# Fitting an antibody to an aromatic patch among charges

The DUF768 domain-containing protein from Bradyrhizobium poses a mixed chemical problem. At the site considered here, helices display phenylalanines among acidic, basic and amide side chains, next to a loop carrying a histidine. A binder has to cover greasy surface while accommodating polar groups that would otherwise be in water.

Target sequence: MSTKVREFIDFWIENSIHAFDRIGAGGASQDVAELARRCIQMARDQGISERAINAEIGNLAEYIARELAAANKAETTRRQHEKGGRSEG

Starting antibody Fv: VH: EVQLVQSGAEVKKPGASVKVSCKASGYNFKLKIMHWVRQAPGQGLEWIGGIIVLFGTAYYRRKFQGRVTMTADTSTSTVYMELSSLRSEDTAVYYCARNQIGERGNGQAFAYWGQGTLVTVSS VL: DVQVTQSPSSLSASVGDRVTITCRSSQSLLNSDGYTYLSWYLHKPGKAPQLLIYDVSNRESGVPDRFSGSGSGTDFTLTISSLQPEDFATYYCLQSSFYTATFGQGTKVEIK

The predicted pose of the binder on its target:
């Protein structure tokens, strides 16, 4: 049960949390409240309650905020290295 | 390196079933979605469905509902698509395709593709 | 169900030409999350499709800068600024989500 909840969270983060500069007409959301709402809705579709999420990771919005900050920092670092040398991926 | 390797070509008679495999490597298999797409001769690309590997939950284009089943085996990192009650118009190249790396996209574009599996349905 | 229609169905062009392909959906592709889940693919006979553009306008890694995408709502465009010999292919737009996807019918680009 907690393993299922952790696996869901990892899946959702992997597929939904993106760095800020991935911009098309729709743009990547940096809105923590909206991202949390989407996470809870998908969790509900899979039979996972918000209470179970909070029990596993604490406050979901704070968790998402940390993951978003990490993604943005990683992208900033990658772009600095890309200017010093070309990389793919 | 992400790789998707599909099973070999199949020849089937009308009314039979076919099960195509797609073995994945180079990423965390449970963290991604696998899609199936086909192209019949002289036709465009057609989405068949997709499976959220983690949950084993599949979603199918309405046209295929009732004839297609998608499954995943996490122990072998392999996704299967089974199409039943085959007709001649099911003759096509079938592709598996994985959604994009999350850090770089919205997760819904099909960034990685298998080599394709020709399924021929003939009398 | 979302319907997606490409225009033109085929075209002939010379190396160096500017090529424009349009994709129109039956309903807005702007999602409540702010994403527009529209991507473009190149497909050559005997090869797997190749992702060119995701999220309307973002080039996939390794895709030449002569390819660009634009649009919003229901109307989207793929532009090849200067057609090269390797660009002979059929091009597809795709609308997608976690749960569904729909390809346009394709646009075949042929050399004169």
């Amino acid at each position: 049960m907690s393993t299922k909840v952790r696996e869901f969270i990892d899946f959702w983060i992997e597929n939904s949390i993106h760095a800020f500069d991935r911009i098309g007409a729709g743009g990547a959301s940096q809105d923590v409240a909206e991202l949390a709402r989407r996470c809870i809705q998908m969790a509900r579709d899979q039979g996972i309650s918000e209470r179970a999420i909070n029990a596993e990771i604490g406050n979901l919005a704070e968790y998402i905020a940390r993951e978003l900050a990490a993604a943005n920092k990683a992208e900033t670092t990658r772009r600095q290295h890309e200017k010093g040398g070309r990389s793919e991926g | 390196e992400v790789q998707l390797v599909q099973s070999g070509a199949e020849v089937k008679k009308p009314g039979a079933s076919v099960k195509v495999s797609c073995k994945a490597s180079g990423y965390n298999f449970k963290l991604k979605i696998m899609h199936w797409v086909r192209q019949a001769p002289g036709q465009g690309l057609e989405w068949i469905g997709g499976i959220i590997v983690l949950f084993g939950t599949a979603y199918y284009r309405r046209k295929f509902q009732g004839r297609v089943t998608m499954t995943a085996d996490t122990s072998t990192s392999t996704v299967y698509m089974e199409l039943s009650s085959l007709r001649s118009e099911d003759t096509a190249v079938y592709y598996c395709a994985r959604n994009q790396i999350g850090e770089r996209g919205n997760g819904q574009a099909f960034a990685y593709w298998g080599q394709g599996t020709l399924v021929t349905v003939s009398s | 169900d979302v319907q997606v229609t490409q225009s033109p169905s085929s075209l002939s062009a010379s190396v160096g030409d500017r090529v424009t392909i349009t994709c129109r959906s039956s309903q807005s592709l702007l999602n409540s999350d702010g994403y527009t889940y529209l991507s473009w693919y190149l497909h050559k006979p005997g090869k797997a499709p190749q992702l060119l553009i995701y999220d309307v306008s973002n080039r996939e890694s390794g895709v030449p800068d002569r390819f660009s995408g634009s649009g919003s709502g229901t109307d989207f465009t793929l532009t090849i600024s200067s057609l090269q010999p390797e660009d002979f292919a059929t091009y597809y737009c795709l609308q997608s989500s976690f749960y569904t996807a729909t390809f346009g019918q394709g646009t075949k680009v042929e050399i004169k």

Residues are numbered sequentially along each chain, without an antibody numbering scheme. All structures and binding changes here are computed by a model, and none is measured. Each candidate is made from, and compared with, the best design so far, called the parent.

## The aromatic patch and the light-chain loops

Candidate 1 combines F to L at heavy position 55 with F to Q at light position 98. In the parent, heavy F55 rests on target F8 and Q46, and light F98 on target F11 and N15. Computed binding goes down. The model cannot place this candidate reliably, so lost aromatic packing is only a plausible cause, and either substitution could be responsible.

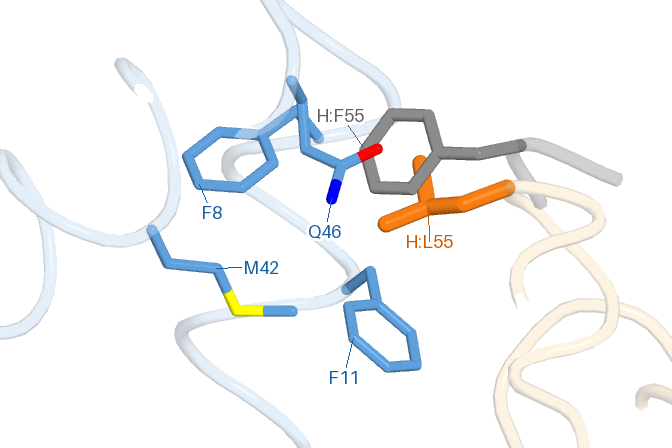
F to L at heavy position 55, with the old side chain in gray, the new one in orange, and target F8, F11, M42 and Q46 in blue. Each close-up shows one of several predicted models, with close polar atoms joined by dashes; the text goes by what most predictions agree on, which may be fewer bonds.

Candidate 2 changes F to Y at heavy position 55, the contact with target F8 and Q46, and D to M at light position 55, which grazes target R22 and G24. It comes out behind in the prediction, again without a dependable structure. The added hydroxyl may be awkward to bury, but its effect cannot be separated from the methionine's.

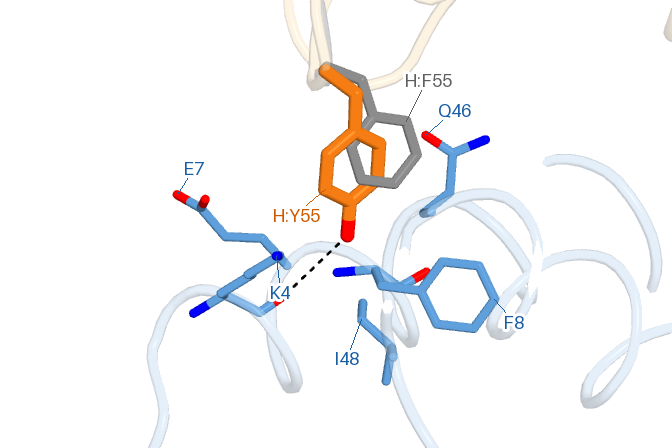
F to Y at heavy position 55, near target E7, F8 and Q46.

Candidate 3 carries N to D at light position 31 and D to T at light position 33. Light N31 has no stable contact, while light D33 lies against target R38 and forms a salt bridge with it. Computed binding goes up, and this becomes the parent. Light D31 takes over the salt bridge, and light T33 packs against target E34, L35 and R38. The pair probably works by preserving the charge pairing while putting a neutral side chain beside the target's glutamate and leucine.

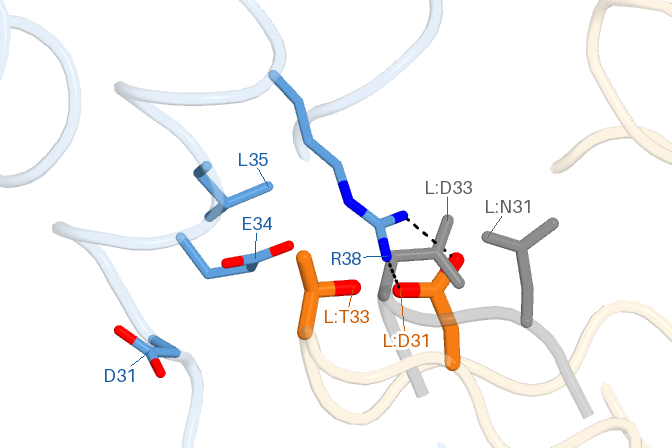
N to D at light position 31 and D to T at light position 33, with target D31, E34, L35 and R38.

Candidate 4 has K to H at heavy position 32 and I to M at heavy position 52. The lysine forms a salt bridge with target E14, and the isoleucine sits on target F11. Computed binding holds level, so the parent stays. Heavy H32 touches target E14 without the salt bridge, while heavy M52 covers target F11, joined by heavy F55. Extra packing may offset the lost charge pair.

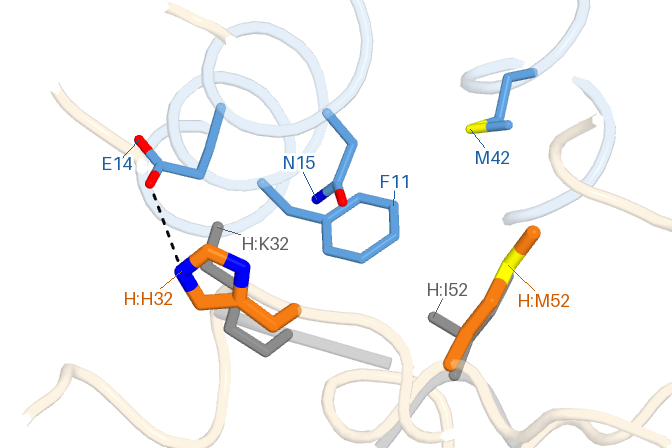
K to H at heavy position 32 and I to M at heavy position 52, with target F11, E14, N15 and M42.

Candidate 5 changes Y to L at light position 35, where the ring leans on target H18. The prediction is essentially unchanged, and the substitution is not kept. The leucine meets target H18, I23 and Q30, and hydrogen bonds involving backbone appear elsewhere. An aromatic ring seems dispensable here.

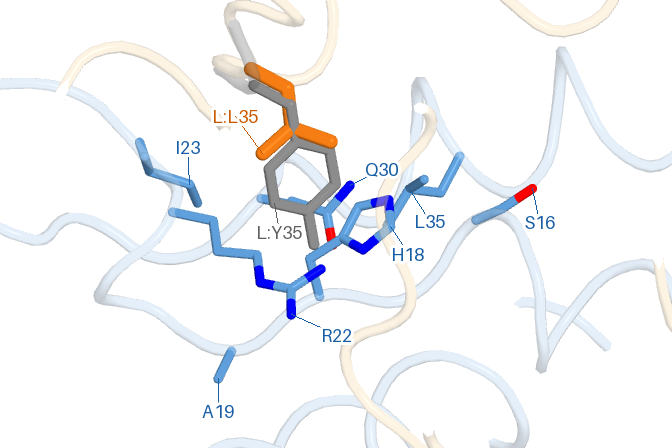
Y to L at light position 35, among target residues including H18, I23 and Q30.

## The tip of heavy CDR2

Candidate 6 makes a single substitution, L to N at heavy position 54, where leucine packs against target E7 and F11. It falls behind the parent in the prediction. The asparagine only brushes target E7, and the antibody shifts, gaining a hydrogen bond from heavy T57 to target Q46 but losing heavy K32's packing on target E14. A polar amide is probably a poor cover for the target's phenylalanine.

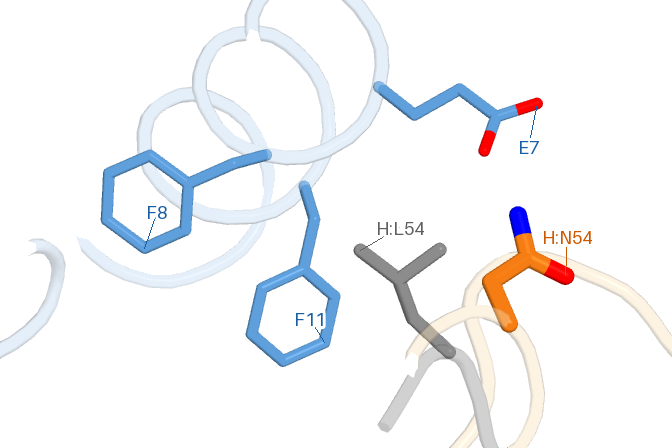
L to N at heavy position 54, with target E7, F8 and F11.

Candidate 7 pairs F to S at heavy position 55 with T to Q at light position 33. The phenylalanine contacts target F8 and Q46, and the threonine target E34, L35 and R38. Computed binding drops sharply. No trustworthy arrangement emerges to explain it, though serine is presumably too small to replace a ring, and the longer glutamine may also fit poorly.

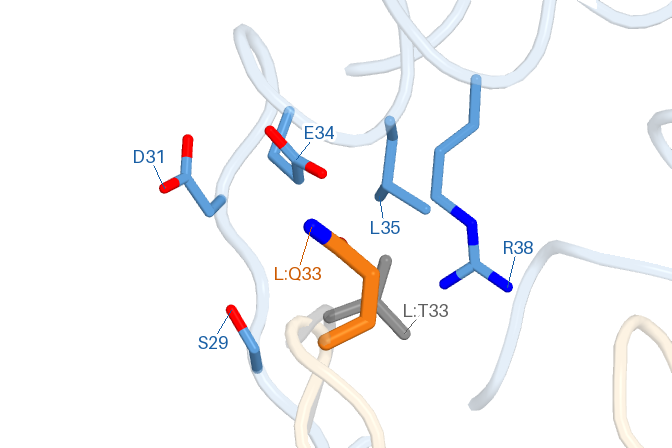
T to Q at light position 33, near target E34, L35 and R38.

Candidate 8 changes F to W at heavy position 55, over target F8 and Q46, and D to T at light position 55, which in this parent forms a salt bridge with target R22. The prediction is about even, and the parent is retained. The tryptophan keeps the old contacts and reaches target F11. Light T55 packs against target R22 and hydrogen-bonds to its backbone, while light Y54 also bonds to that arginine. Heavy position 55 appears to have room for a larger ring.

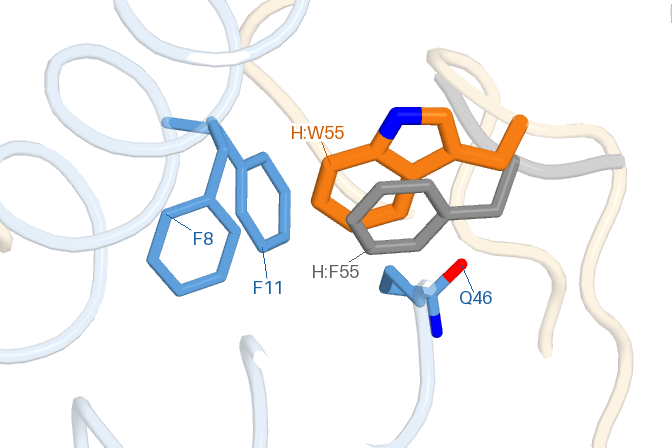
F to W at heavy position 55, with target F8, F11 and Q46.

## Heavy CDR3 and its neighboring loops

Candidate 9 introduces I to D at heavy position 101, where isoleucine makes no lasting contact with the target. It comes out ahead in the prediction and becomes the parent. The aspartate lies near target E14, a meeting of like charges that does not explain the gain. However, the antibody shifts: heavy K32 hydrogen-bonds to target N15, and the backbones of heavy G102 and N106 to target E14 and H18, respectively. These bonds may outweigh both the repulsion and the loss of light D55's salt bridge.

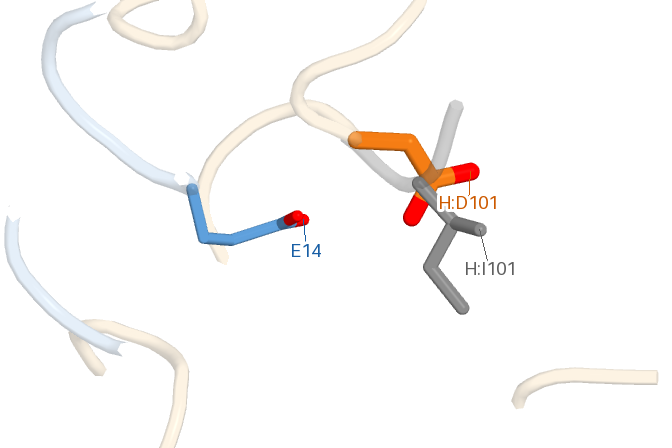
I to D at heavy position 101, beside target E14.

Candidate 10 changes L to W at heavy position 54, the contact with target E7 and F11. Computed binding goes down steeply. The tryptophan touches the same residues, so the contacts alone do not account for the loss. Together with the asparagine result, this suggests that the position depends on shape as well as hydrophobicity.

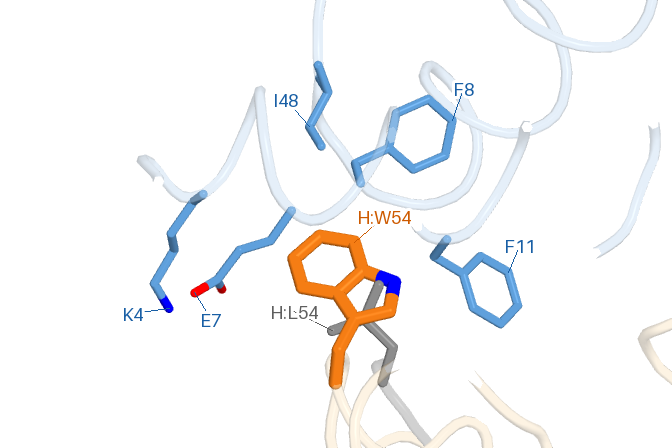
L to W at heavy position 54, with target K4, E7, F8, F11 and I48.

Candidate 11 combines N to Q at heavy position 99 with G to S at heavy position 102. The asparagine hydrogen-bonds to target N15, and the glycine's backbone to target E14. The prediction puts it far behind. Both new residues still bond to those partners, but hydrogen bonds from heavy K32 to target N15 and from heavy G105 to target H18 disappear. Added bulk at either position may distort the loop.

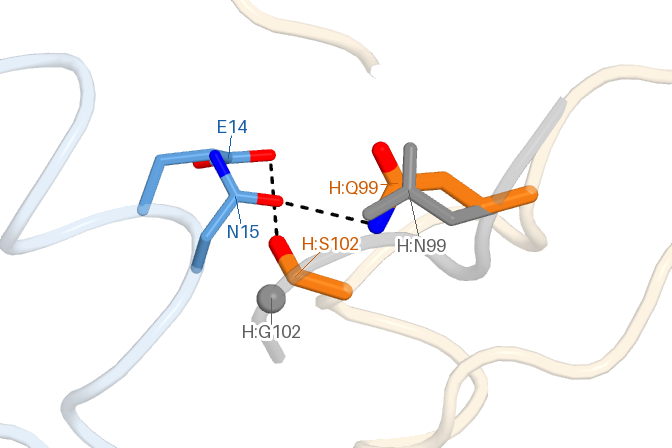
N to Q at heavy position 99 and G to S at heavy position 102, with target E14 and N15.

Candidate 12 has L to R at heavy position 54, against target E7 and F11, and G to L at heavy position 107, in faint contact with target H18. Computed binding falls a long way, and the model settles on no reliable complex. A charge over the aromatic patch or crowding in place of the glycine could each contribute.

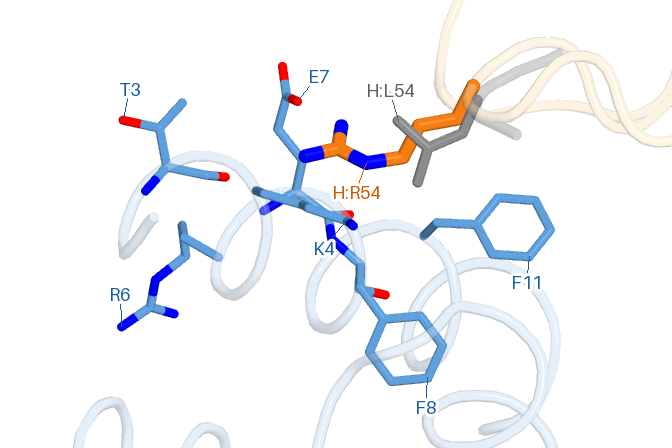
L to R at heavy position 54, laid onto the parent's pose near target R6, E7, F8 and F11.

Candidate 13 changes L to S at heavy position 31 and G to F at heavy position 107. The leucine packs against target D10 and F11 and bonds through its backbone to target N15, while the glycine skims target H18. Computed binding goes down. Heavy S31 keeps only the backbone bond. Heavy F107 reaches target F11, N15 and M42, but the antibody moves, and heavy G102 and G105 lose their backbone bonds to the target. The new packing apparently does not repay these losses.

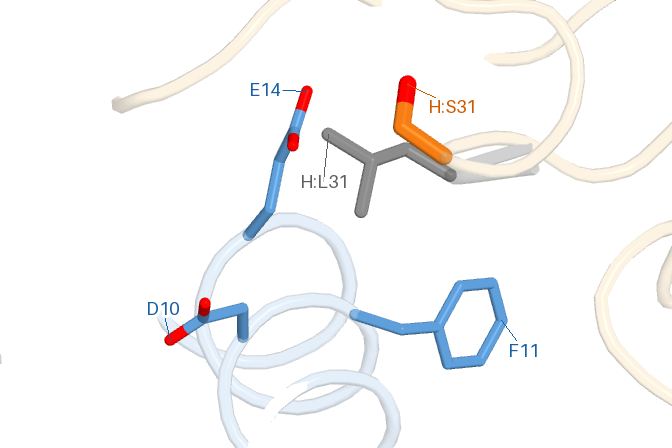
L to S at heavy position 31, with target D10, F11 and E14.

Candidate 14 carries L to N at heavy position 31, by target D10, F11 and N15, and G to V at light position 34, which just reaches target A28 and S29. It roughly ties in the prediction and is set aside. In a shifted complex, heavy N31 keeps the bond to target N15, packs against target E14 and hydrogen-bonds to the backbone of target F11. Light V34 finds no regular partner. New contacts from heavy N106 may help balance losses that include light D31's salt bridge.

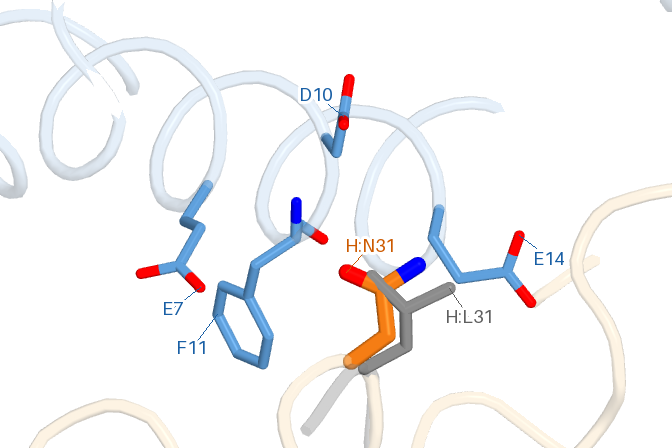
L to N at heavy position 31, with target E7, D10, F11 and E14.

## The target's histidine loop and its surroundings

Candidate 15 joins Q to G at heavy position 100 with E to K at heavy position 103. The glutamine has no consistent contact, and the glutamate only grazes target E75. Computed binding rises, making this the parent. Both new residues touch the target only lightly, but heavy G102 now forms backbone-to-backbone hydrogen bonds with target E14 and A19, while heavy G105 loses its bond to target H18. Glycine may let the loop settle differently, and lysine may suit the nearby target E75, though neither substitution is tested alone.

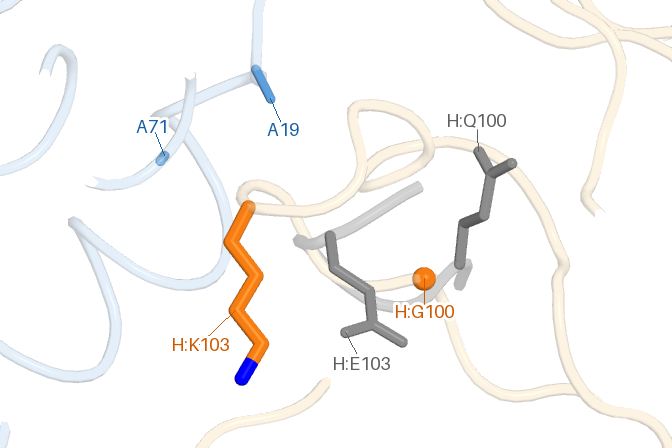
Q to G at heavy position 100 and E to K at heavy position 103, with target A19 and A71.

Candidate 16 changes F to S at heavy position 55, now covering target F8, F11 and Q46, and G to I at heavy position 102, the backbone partner of target E14 and A19. It comes out far behind in the prediction. The serine scarcely reaches target Q46, and the isoleucine trades the backbone bonds for packing against target E14 and I17. Either the uncovered patch or the broken backbone pairing could explain the drop.

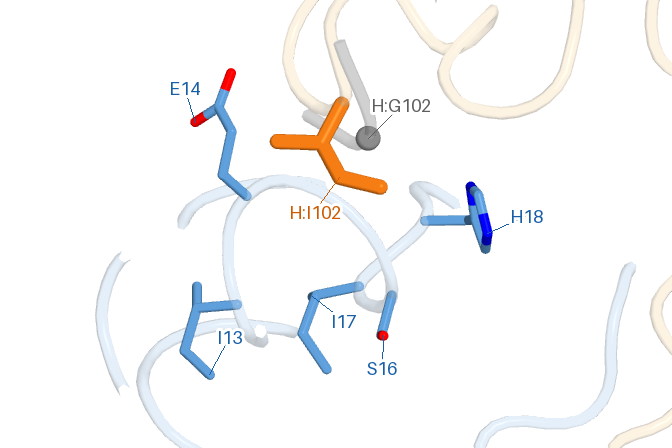
G to I at heavy position 102, near target E14, I17 and H18.

Candidate 17 has G to T at heavy position 105 and S to N at light position 32. The glycine brushes target H18 and A19, and the serine touches and hydrogen-bonds to target E34. Computed binding hardly moves, so the parent stays. Heavy T105 rests on target A19, whose bond to heavy G102 is lost, and light N32 touches target E34 without a hydrogen bond. New contacts between light Y37 and target H18 may compensate.

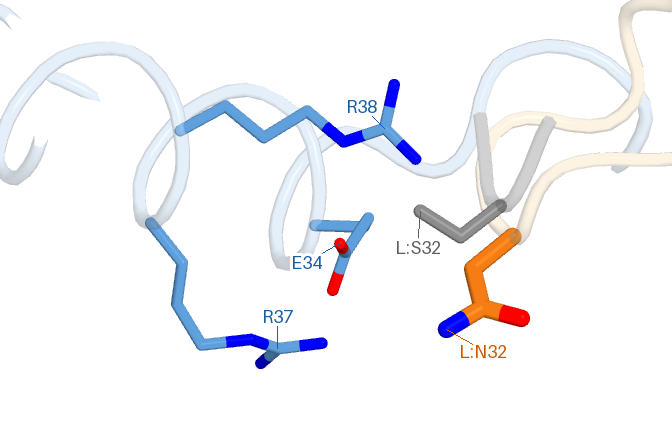
S to N at light position 32, with target E34, R37 and R38.

## The whole interface

The best design is candidate 15, which differs from the start in carrying light D31 and T33 and heavy G100, D101 and K103. Its computed binding is far above that of the starting antibody, and its interface is predicted with moderate confidence.

Final sequence: VH: EVQLVQSGAEVKKPGASVKVSCKASGYNFKLKIMHWVRQAPGQGLEWIGGIIVLFGTAYYRRKFQGRVTMTADTSTSTVYMELSSLRSEDTAVYYCARNGDGKRGNGQAFAYWGQGTLVTVSS VL: DVQVTQSPSSLSASVGDRVTITCRSSQSLLDSTGYTYLSWYLHKPGKAPQLLIYDVSNRESGVPDRFSGSGSGTDFTLTISSLQPEDFATYYCLQSSFYTATFGQGTKVEIK

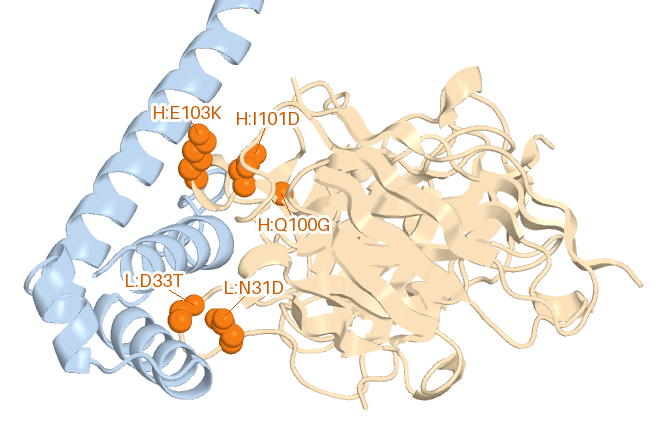
The final complex, with the target in pale blue, the antibody in pale orange, and side chains that differ from the start as orange spheres.

The predictions favor a hydrophobic cover over target F8 and F11, built from heavy L31, I33, I52, L54 and F55 and light F98. The clearest preference is for a medium-sized aliphatic side chain at heavy position 54, where both asparagine and tryptophan lower computed binding on their own. Heavy position 55 fares best with phenylalanine or tryptophan. Candidates with leucine, tyrosine or serine there fall behind, although each carries a second substitution.

Around that patch, the favored design pairs heavy K30 and K32 with target E7 and E14, and sets an acid at light position 31 against target R38, with a small neutral threonine at light position 33. In heavy CDR3, the predictions favor N99 bonded to target N15, aspartate at 101, the combination of G100 and K103, and a glycine at 102 that pairs with the target's backbone. They argue against stripping hydrophobic cover from the tip of heavy CDR2 and, on the evidence of paired substitutions only, against adding side chains at heavy positions 102 and 107.